# A nanobody at the surface of a SnoaL-like protein

The starting design is a nanobody whose three binding loops rest on two helices and the neighboring loops of its target, a bacterial SnoaL-like domain-containing protein. All structures and outcomes here are computed predictions about the interface, not measurements.

Target: MIIDEVADRFFAAIESGDTDALLALYAPDAVIWHNEDGTEQTVEQNLRVLRWLTRTVADLEYRDVRRIVHDGGFVQQHLLTGTLPDGEDLAIPAGLFVDVADDHIVRINEYVDSAHLRPLLTTRRTNR

Starting nanobody: QVQLVESGGGLVQPGGSLRLSCAASGFFGYLGSINWVRQPPGKGLEWVSGISIYVDVTVYADSVEGRFTIIRDNDKKMVYLQMTSLKTEDTAVYYCAKDEAGGFYDDVDELDHEGQGTQVTVSS

A model of the two together, with the target as the first chain:
């Protein structure tokens, strides 16, 4: 696979909630880092987050994608949109630095403003 | 790793108050949270309340909203559950639990709780 195809498959798998595809795209020892906490998630920890996200938000879509591919991976900015359980719109601008080796994601550094995450944390989850 | 130790339970009369404490260390994940869950006698776990680690958000189960307050003290690495207007149906073992995935009310079976819990008994 070329790096651009790895990226396309990764974001499409999130949009569809395909955690088996996500697992297959990660290297086993991949690291996912976010600017807010300064800590590093394992693949298992990150997949729990993404599974929750895809169950919680309807119609997840990566919009306004601007991607730059380089020899070691890609850089992307985008707007993640969807519909929260209470009917409100979600809109999260983000920037990502992604390292790719041997057709697998080995590291993600993701930058978000926590103010954009707040609606996810305040939305009411129904009937669990 | 997150390590969770609960304390502060006891026997109170209906209408009484208690404050539960959870020593919570090793925070992780940008959507991470610390939650209180409870197990009433003879029943399964139910989620009570949650507080985000990194975003200033608190959430409550409908049955406790307005009566319980969850509080985080990051300097002391503590999370508290202040309970007021206690009812007999609040009788349970209360556990402090972590959520690495995001949100405060994921399936309680996916929450990590390793403490022995703290007993709250509300009885006349």
């Amino acid at each position: 696979m070329i790096i651009d195809e790895v990226a396309d498959r990764f974001f499409a798998a999130i949009e569809s909630g395909d955690t088996d595809a996500l697992l297959a795209l990660y290297a086993p020892d991949a690291v996912i880092w976010h600017n807010e906490d300064g800590t590093e998630q394992t693949v298992e920890q990150n997949l729990r987050v993404l599974r929750w996200l895809t169950r919680t938000v309807a119609d997840l879509e990566y919009r306004d994608v601007r991607r730059i591919v380089h020899d070691g991976g890609f850089v992307q900015q985008h707007l993640l949109t969807g519909t929260l359980p209470d009917g409100e719109d979600l809109a999260i601008p983000a920037g990502l630095f992604v390292d790719v080796a041997d057709d697998h994601i080995v590291r993600i550094n993701e930058y978000v403003d926590s103010a954009h995450l707040r609606p996810l944390l305040t939305t009411r989850r129904t009937n669990r | 790793q997150v390590q969770l130790v609960e304390s502060g339970g006891g026997l109170v009369q209906p209408g009484g108050s208690l404050r539960l404490s959870c020593a919570a260390s090793g925070f992780f994940g940008y959507l991470g949270s610390i939650n209180w869950v409870r197990q009433p006698p003879g029943k399964g776990l139910e989620w009570v309340s949650g507080i985000s680690i990194y975003v200033d958000v608190t959430v409550y189960a409908d049955s406790v909203e307005g009566r319980f307050t969850i509080i985080r003290d990051n300097d002391k690495k503590m999370v508290y559950l202040q309970m007021t207007s206690l009812k007999t149906e609040d009788t349970a073992v209360y556990y402090c639990a972590k959520d690495e995935a995001g949100g405060f009310y994921d399936d309680v079976d996916e929450l990590d709780h390793e403490g022995q819990g703290t007993q709250v008994t509300v009885s006349s």

Residues are numbered sequentially along each chain, not by an antibody scheme. In the binder's first loop, Tyr30 lies against target His34, Asp37, Val49 and Leu117, and Leu31 against target Trp52 and Leu121. In the second, Val55 and Val57 cover the target helix bearing Arg118 and Leu121. In the third, Ala101 and Gly102 meet target Trp52, while Glu100, Asp106 and Glu110 form salt bridges with target Arg48, Arg125 and Arg55, respectively.

Every mutation is in the binder, and each design is compared with its parent, the best design so far.

## The loops around target Asp37, Trp52 and Arg118

Design 1 has tryptophan in place of Tyr54 and leucine in place of Gly103, and the predicted effect on binding is unfavorable. In the parent, Tyr54 leans on target Asp37, and Gly103 grazes target Trp52 and Leu121. Both mutations add bulk, but the variant cannot be placed reliably, so its contacts are unknown.

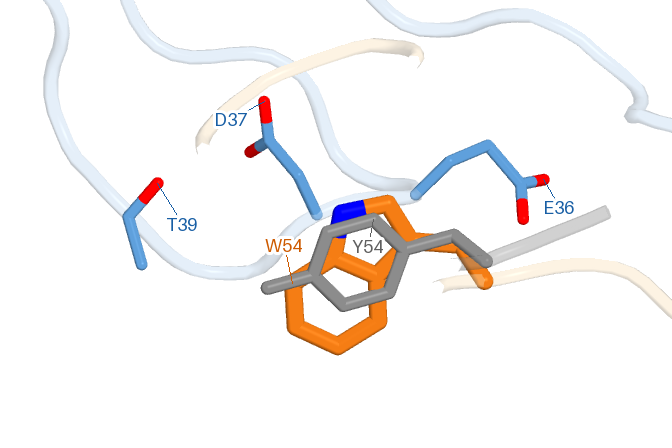
Tryptophan in place of Tyr54, with the old side chain gray, the new one orange, and target Glu36, Asp37 and Thr39 blue. Dashes in these pictures mark polar contacts in a single prediction; a bond that most other predictions lack is treated as absent in the text.

Should aspartate stand in place of both Gly102 and Tyr105, as in design 2, recognition of the target is expected to deteriorate. The parent's Gly102 backbone hydrogen-bonds to target Trp52, and Tyr105 rests on target Arg124 and Arg125. Acids often suit arginine-rich surfaces, yet no dependable complex emerges.

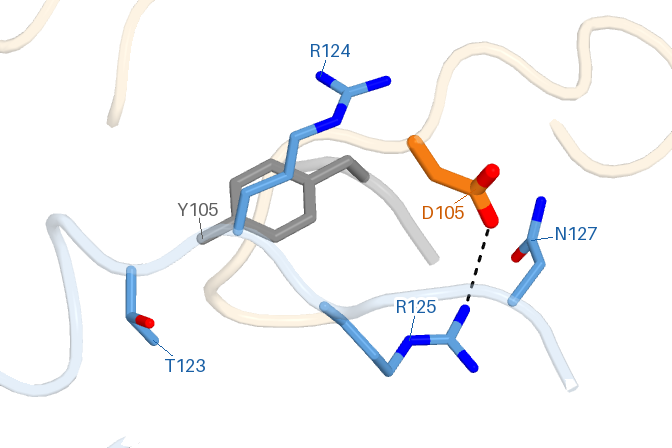
Aspartate in place of Tyr105, beside target Arg124 and Arg125.

Relative to the parent, design 3, with glutamate in place of Phe28 and arginine in place of Gly103, is predicted to disfavor complex formation. Phe28 only brushes target Asp37 and Thr39, so neither original residue makes much contact. The variant's position is uncertain, leaving the cause open.

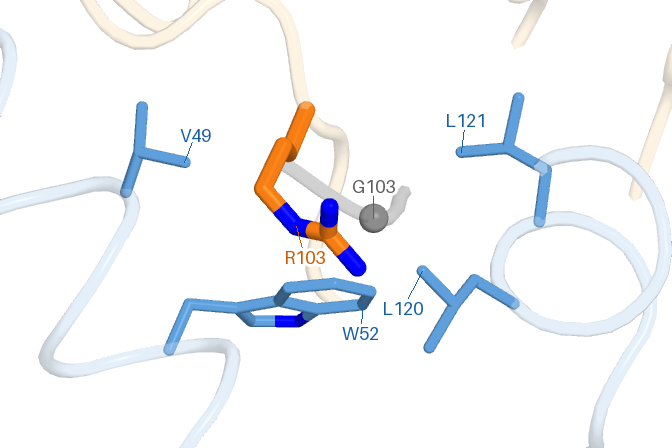
Arginine in place of Gly103, laid onto the parent's pose near target Trp52 and Leu121.

Design 4 has leucine in place of Asp56, with an unfavorable computed effect on binding. Asp56 hydrogen-bonds to target Arg118 through its backbone, which leucine could also do, yet no clear binding mode appears. Aspartate may help shape the loop or complement the arginine's charge.

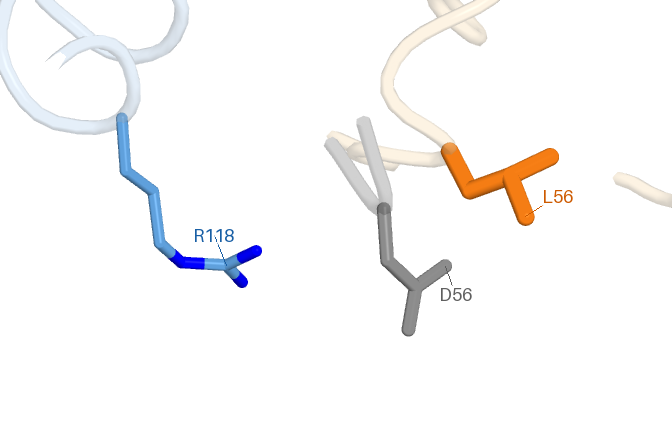
Leucine in place of Asp56, beside target Arg118.

With threonine in place of Asp56 and tyrosine in place of Gly103, design 5 is expected to recognize the target less well. The mutations alter positions facing target Arg118 and Trp52, and no trustworthy structure shows what replaces those contacts. Either could be responsible.

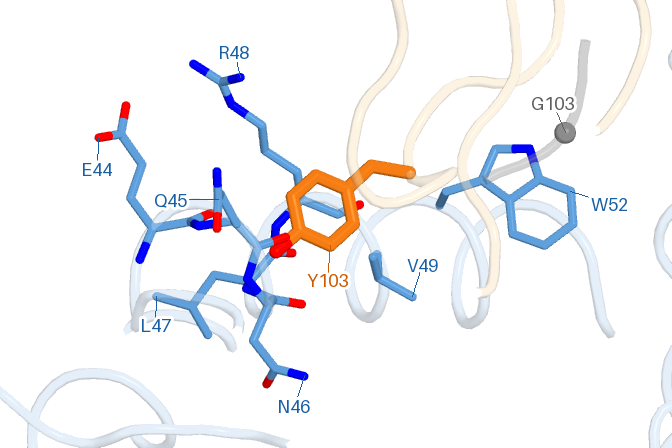
Tyrosine in place of Gly103, laid onto the parent's pose near target Arg48, Val49 and Trp52.

## Across the target's two helices

Against the parent, design 6, with glutamate in place of Val55 and asparagine in place of Ala101, seems to disfavor the modelled complex. Val55 sits against target Ser114, Arg118 and Leu121, and Ala101 against target Arg48 and Trp52. Two small nonpolar groups become larger and polar at once, and the nanobody finds no convincing placement.

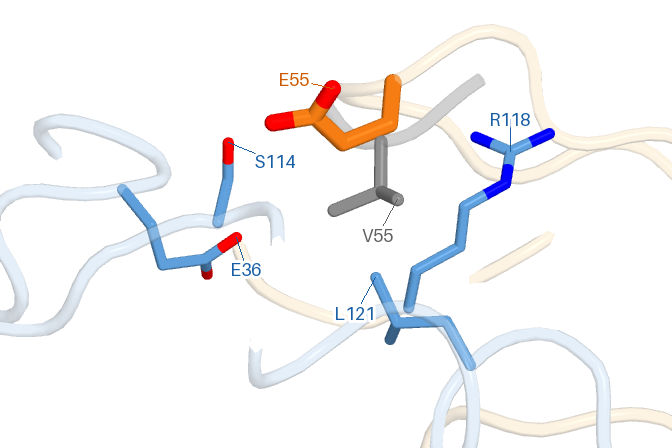
Glutamate in place of Val55, near target Ser114, Arg118 and Leu121.

Design 7 carries only glutamate in place of Gly103, and the predicted effect on binding is unfavorable. The light touch on target Trp52 and Leu121 gives way to an unresolved interface. This isolates position 103 and suggests that the loop benefits from glycine's small size or backbone freedom.

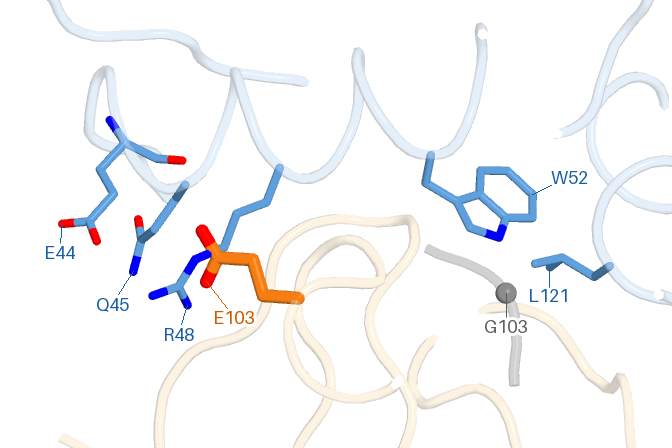
Glutamate in place of Gly103, laid onto the parent's pose near target Arg48 and Trp52.

Should glycine go in place of Tyr54 and phenylalanine in place of Ala101, as in design 8, predicted recognition deteriorates. One mutation removes the ring on target Asp37, while the other may crowd target Arg48 and Trp52. Without a reliable structure, both explanations remain possible.

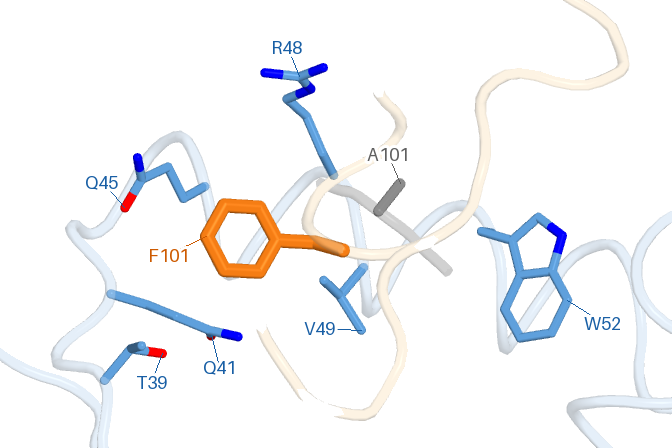
Phenylalanine in place of Ala101, near target Arg48, Val49 and Trp52.

Compared with the parent, design 9, with glycine in place of Ala101 and aspartate in place of Tyr105, is computed to hinder complex formation. It gives up a methyl group against target Arg48 and Trp52 and a ring against target Arg124 and Arg125. Lost packing is a plausible cause, though the new arrangement is uncertain.

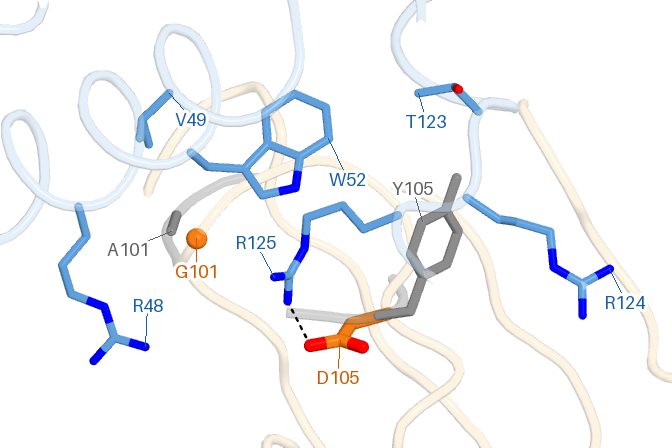
Glycine in place of Ala101 and aspartate in place of Tyr105, with target Arg48, Trp52, Arg124 and Arg125.

Design 10 has glutamate in place of Val55 and methionine in place of Tyr105, and the predicted effect on binding is favorable. Glu55 forms a salt bridge with target Arg118 while still lying against Leu121. Met105 only skims target Arg124, and binder Tyr30 shifts its contacts. The charge pair is an appealing explanation, but it is not isolated, and design 6 also contains Glu55. This becomes the parent.

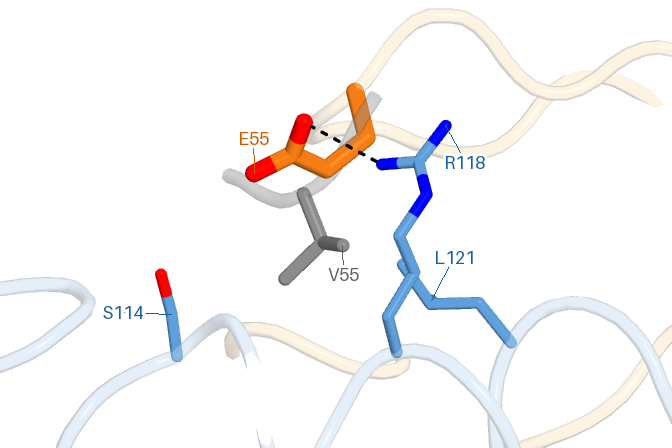
Glutamate in place of Val55, with target Ser114, Arg118 and Leu121.

Should isoleucine stand in place of Tyr54, as in design 11, recognition is expected to improve. Tyrosine meets target Asp37, whereas isoleucine reaches Glu36, Leu117 and Leu121, probably because a compact, branched hydrocarbon fits the two leucines better. Binder Glu55 also gains a hydrogen bond to target Ser114, and binder Tyr30 returns to target His34 and Asp37. Ile54 is carried forward with Glu55 and Met105.

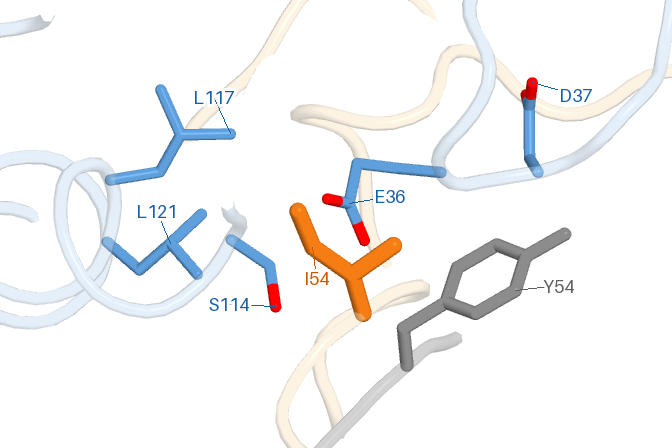
Isoleucine in place of Tyr54, near target Glu36, Leu117 and Leu121.

## From target Trp52 out to the rim

Relative to this parent, design 12, with tyrosine in place of Gly32 and leucine in place of Gly102, is predicted to disfavor complex formation strongly. Gly32 has no lasting target contact, while the Gly102 backbone bonds to target Trp52. No credible complex results, perhaps because replacing glycines distorts one or both loops.

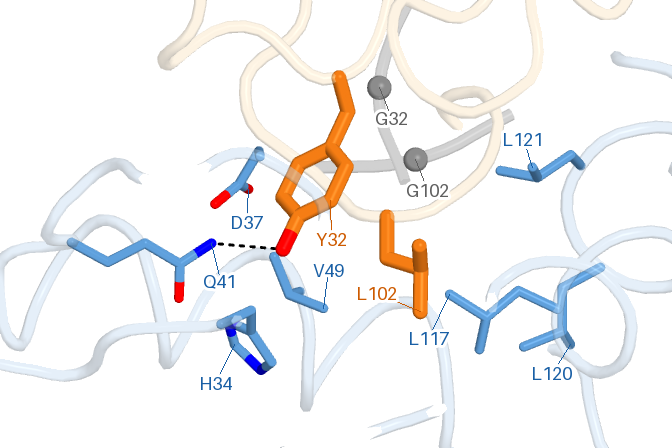
Tyrosine in place of Gly32 and leucine in place of Gly102, with target Val49, Leu117 and Leu121.

Design 13 has glutamine in place of Val57, and the computed effect on binding is about neutral. Contact moves from target Leu121 to Thr122. Binder Phe28 gains a backbone hydrogen bond to target Gln41, while binder Glu55 loses one to target Arg118, so the changes may cancel. The parent stays.

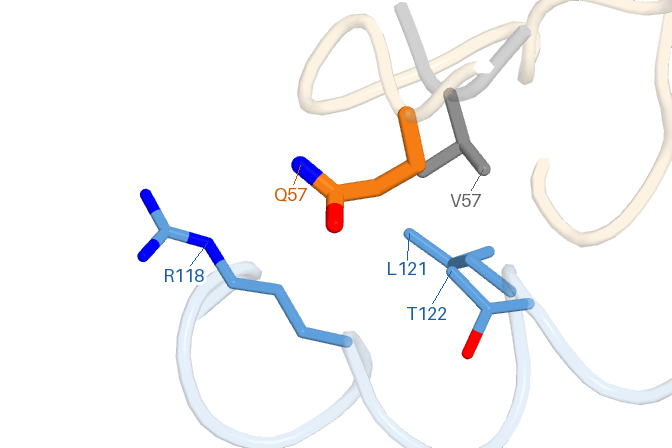
Glutamine in place of Val57, near target Arg118, Leu121 and Thr122.

With histidine in place of Gly103 and tyrosine in place of Asp106, design 14 is expected to recognize the target less well. His103 presses more fully on target Trp52. However, Asp106's salt bridge, made with target Arg128 in this parent, gives way to a hydrogen bond with the target's Thr126 backbone. Losing the charge or the glycine may outweigh the added packing.

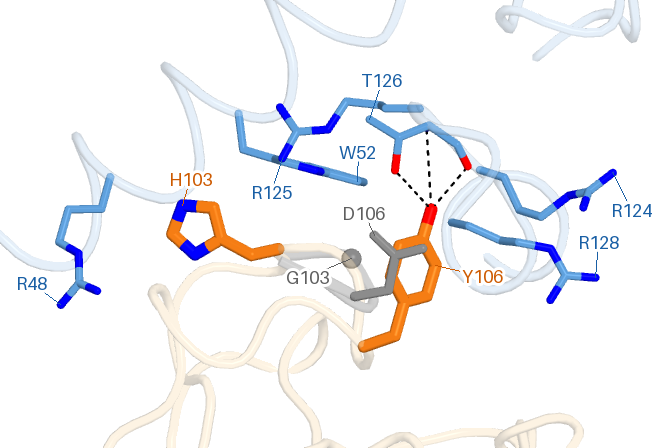
Histidine in place of Gly103 and tyrosine in place of Asp106, with target Trp52, Thr126 and Arg128.

Against the parent, design 15, with threonine in place of both Ser33 and Met105, seems to leave modelled complex formation about unchanged. Position 33 still makes no steady contact. Thr105 rests on target Arg125, where methionine had no stable partner, and binder Gly102 and Glu110 also engage that arginine. Binder Val57 loses target Leu121, possibly offsetting these gains. Neither mutation is kept.

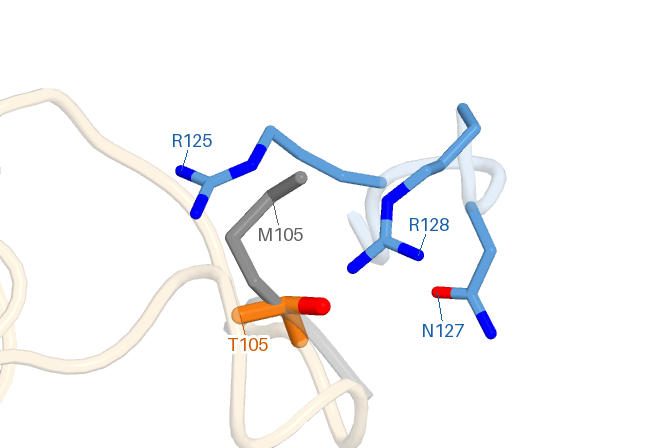
Threonine in place of Met105, near target Arg125, Asn127 and Arg128.

Design 16 has threonine in place of both Phe28 and Met105, and the predicted effect on binding is favorable. Where phenylalanine hardly engages, Thr28 hydrogen-bonds to target Gln45 and, through its backbone, to Gln41. Thr105 again meets target Arg125, while binder Tyr30 and Leu31 lose some packing. Design 15 hints that position 28 matters more, although Thr28 is never tested alone. Both mutations are kept.

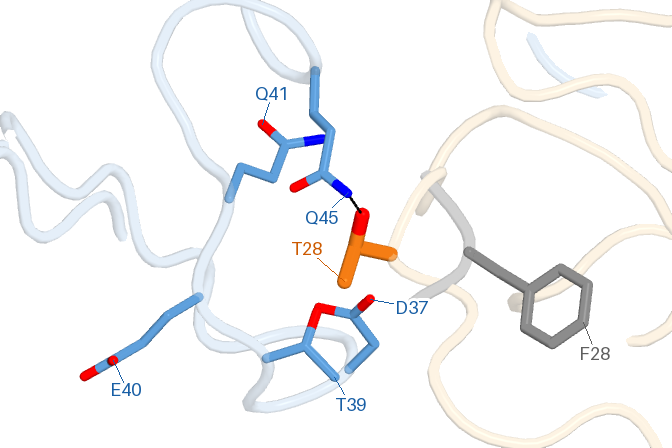
Threonine in place of Phe28, near target Thr39, Gln41 and Gln45.

## The whole interface

Design 16 is the best overall, differing from the start by Thr28, Ile54, Glu55 and Thr105. It is predicted to be far better than the starting design, with moderate confidence in its interface.

Final nanobody: QVQLVESGGGLVQPGGSLRLSCAASGFTGYLGSINWVRQPPGKGLEWVSGISIIEDVTVYADSVEGRFTIIRDNDKKMVYLQMTSLKTEDTAVYYCAKDEAGGFTDDVDELDHEGQGTQVTVSS

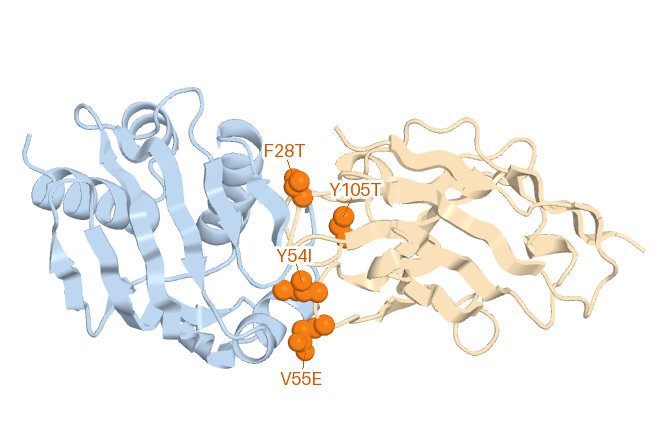
The final complex, with the target pale blue, the binder pale orange and the side chains that differ from the start as orange spheres.

The predictions favor a binder that covers target Leu117 and Leu121 with aliphatic side chains at positions 31 and 54, with Ile54 the only gain shown by a single mutation. Binder Tyr30 lies on target His34 and Asp37, and the small Ala101 on target Trp52. Around this center they favor well-placed acids: binder Glu55, Asp99 and Glu100 pair with target Arg118, Arg125 and Arg48, respectively. At the rim, small polar threonines at binder positions 28 and 105 meet the target's glutamines and Arg125.

The predictions argue against leucine at binder position 56 and against replacing Gly103. Designs that alter binder Ala101, Gly102 or Asp106, or put aspartate at 105, also fare worse, though always alongside another mutation. On this evidence, the binder's third loop is best kept small where it passes target Trp52.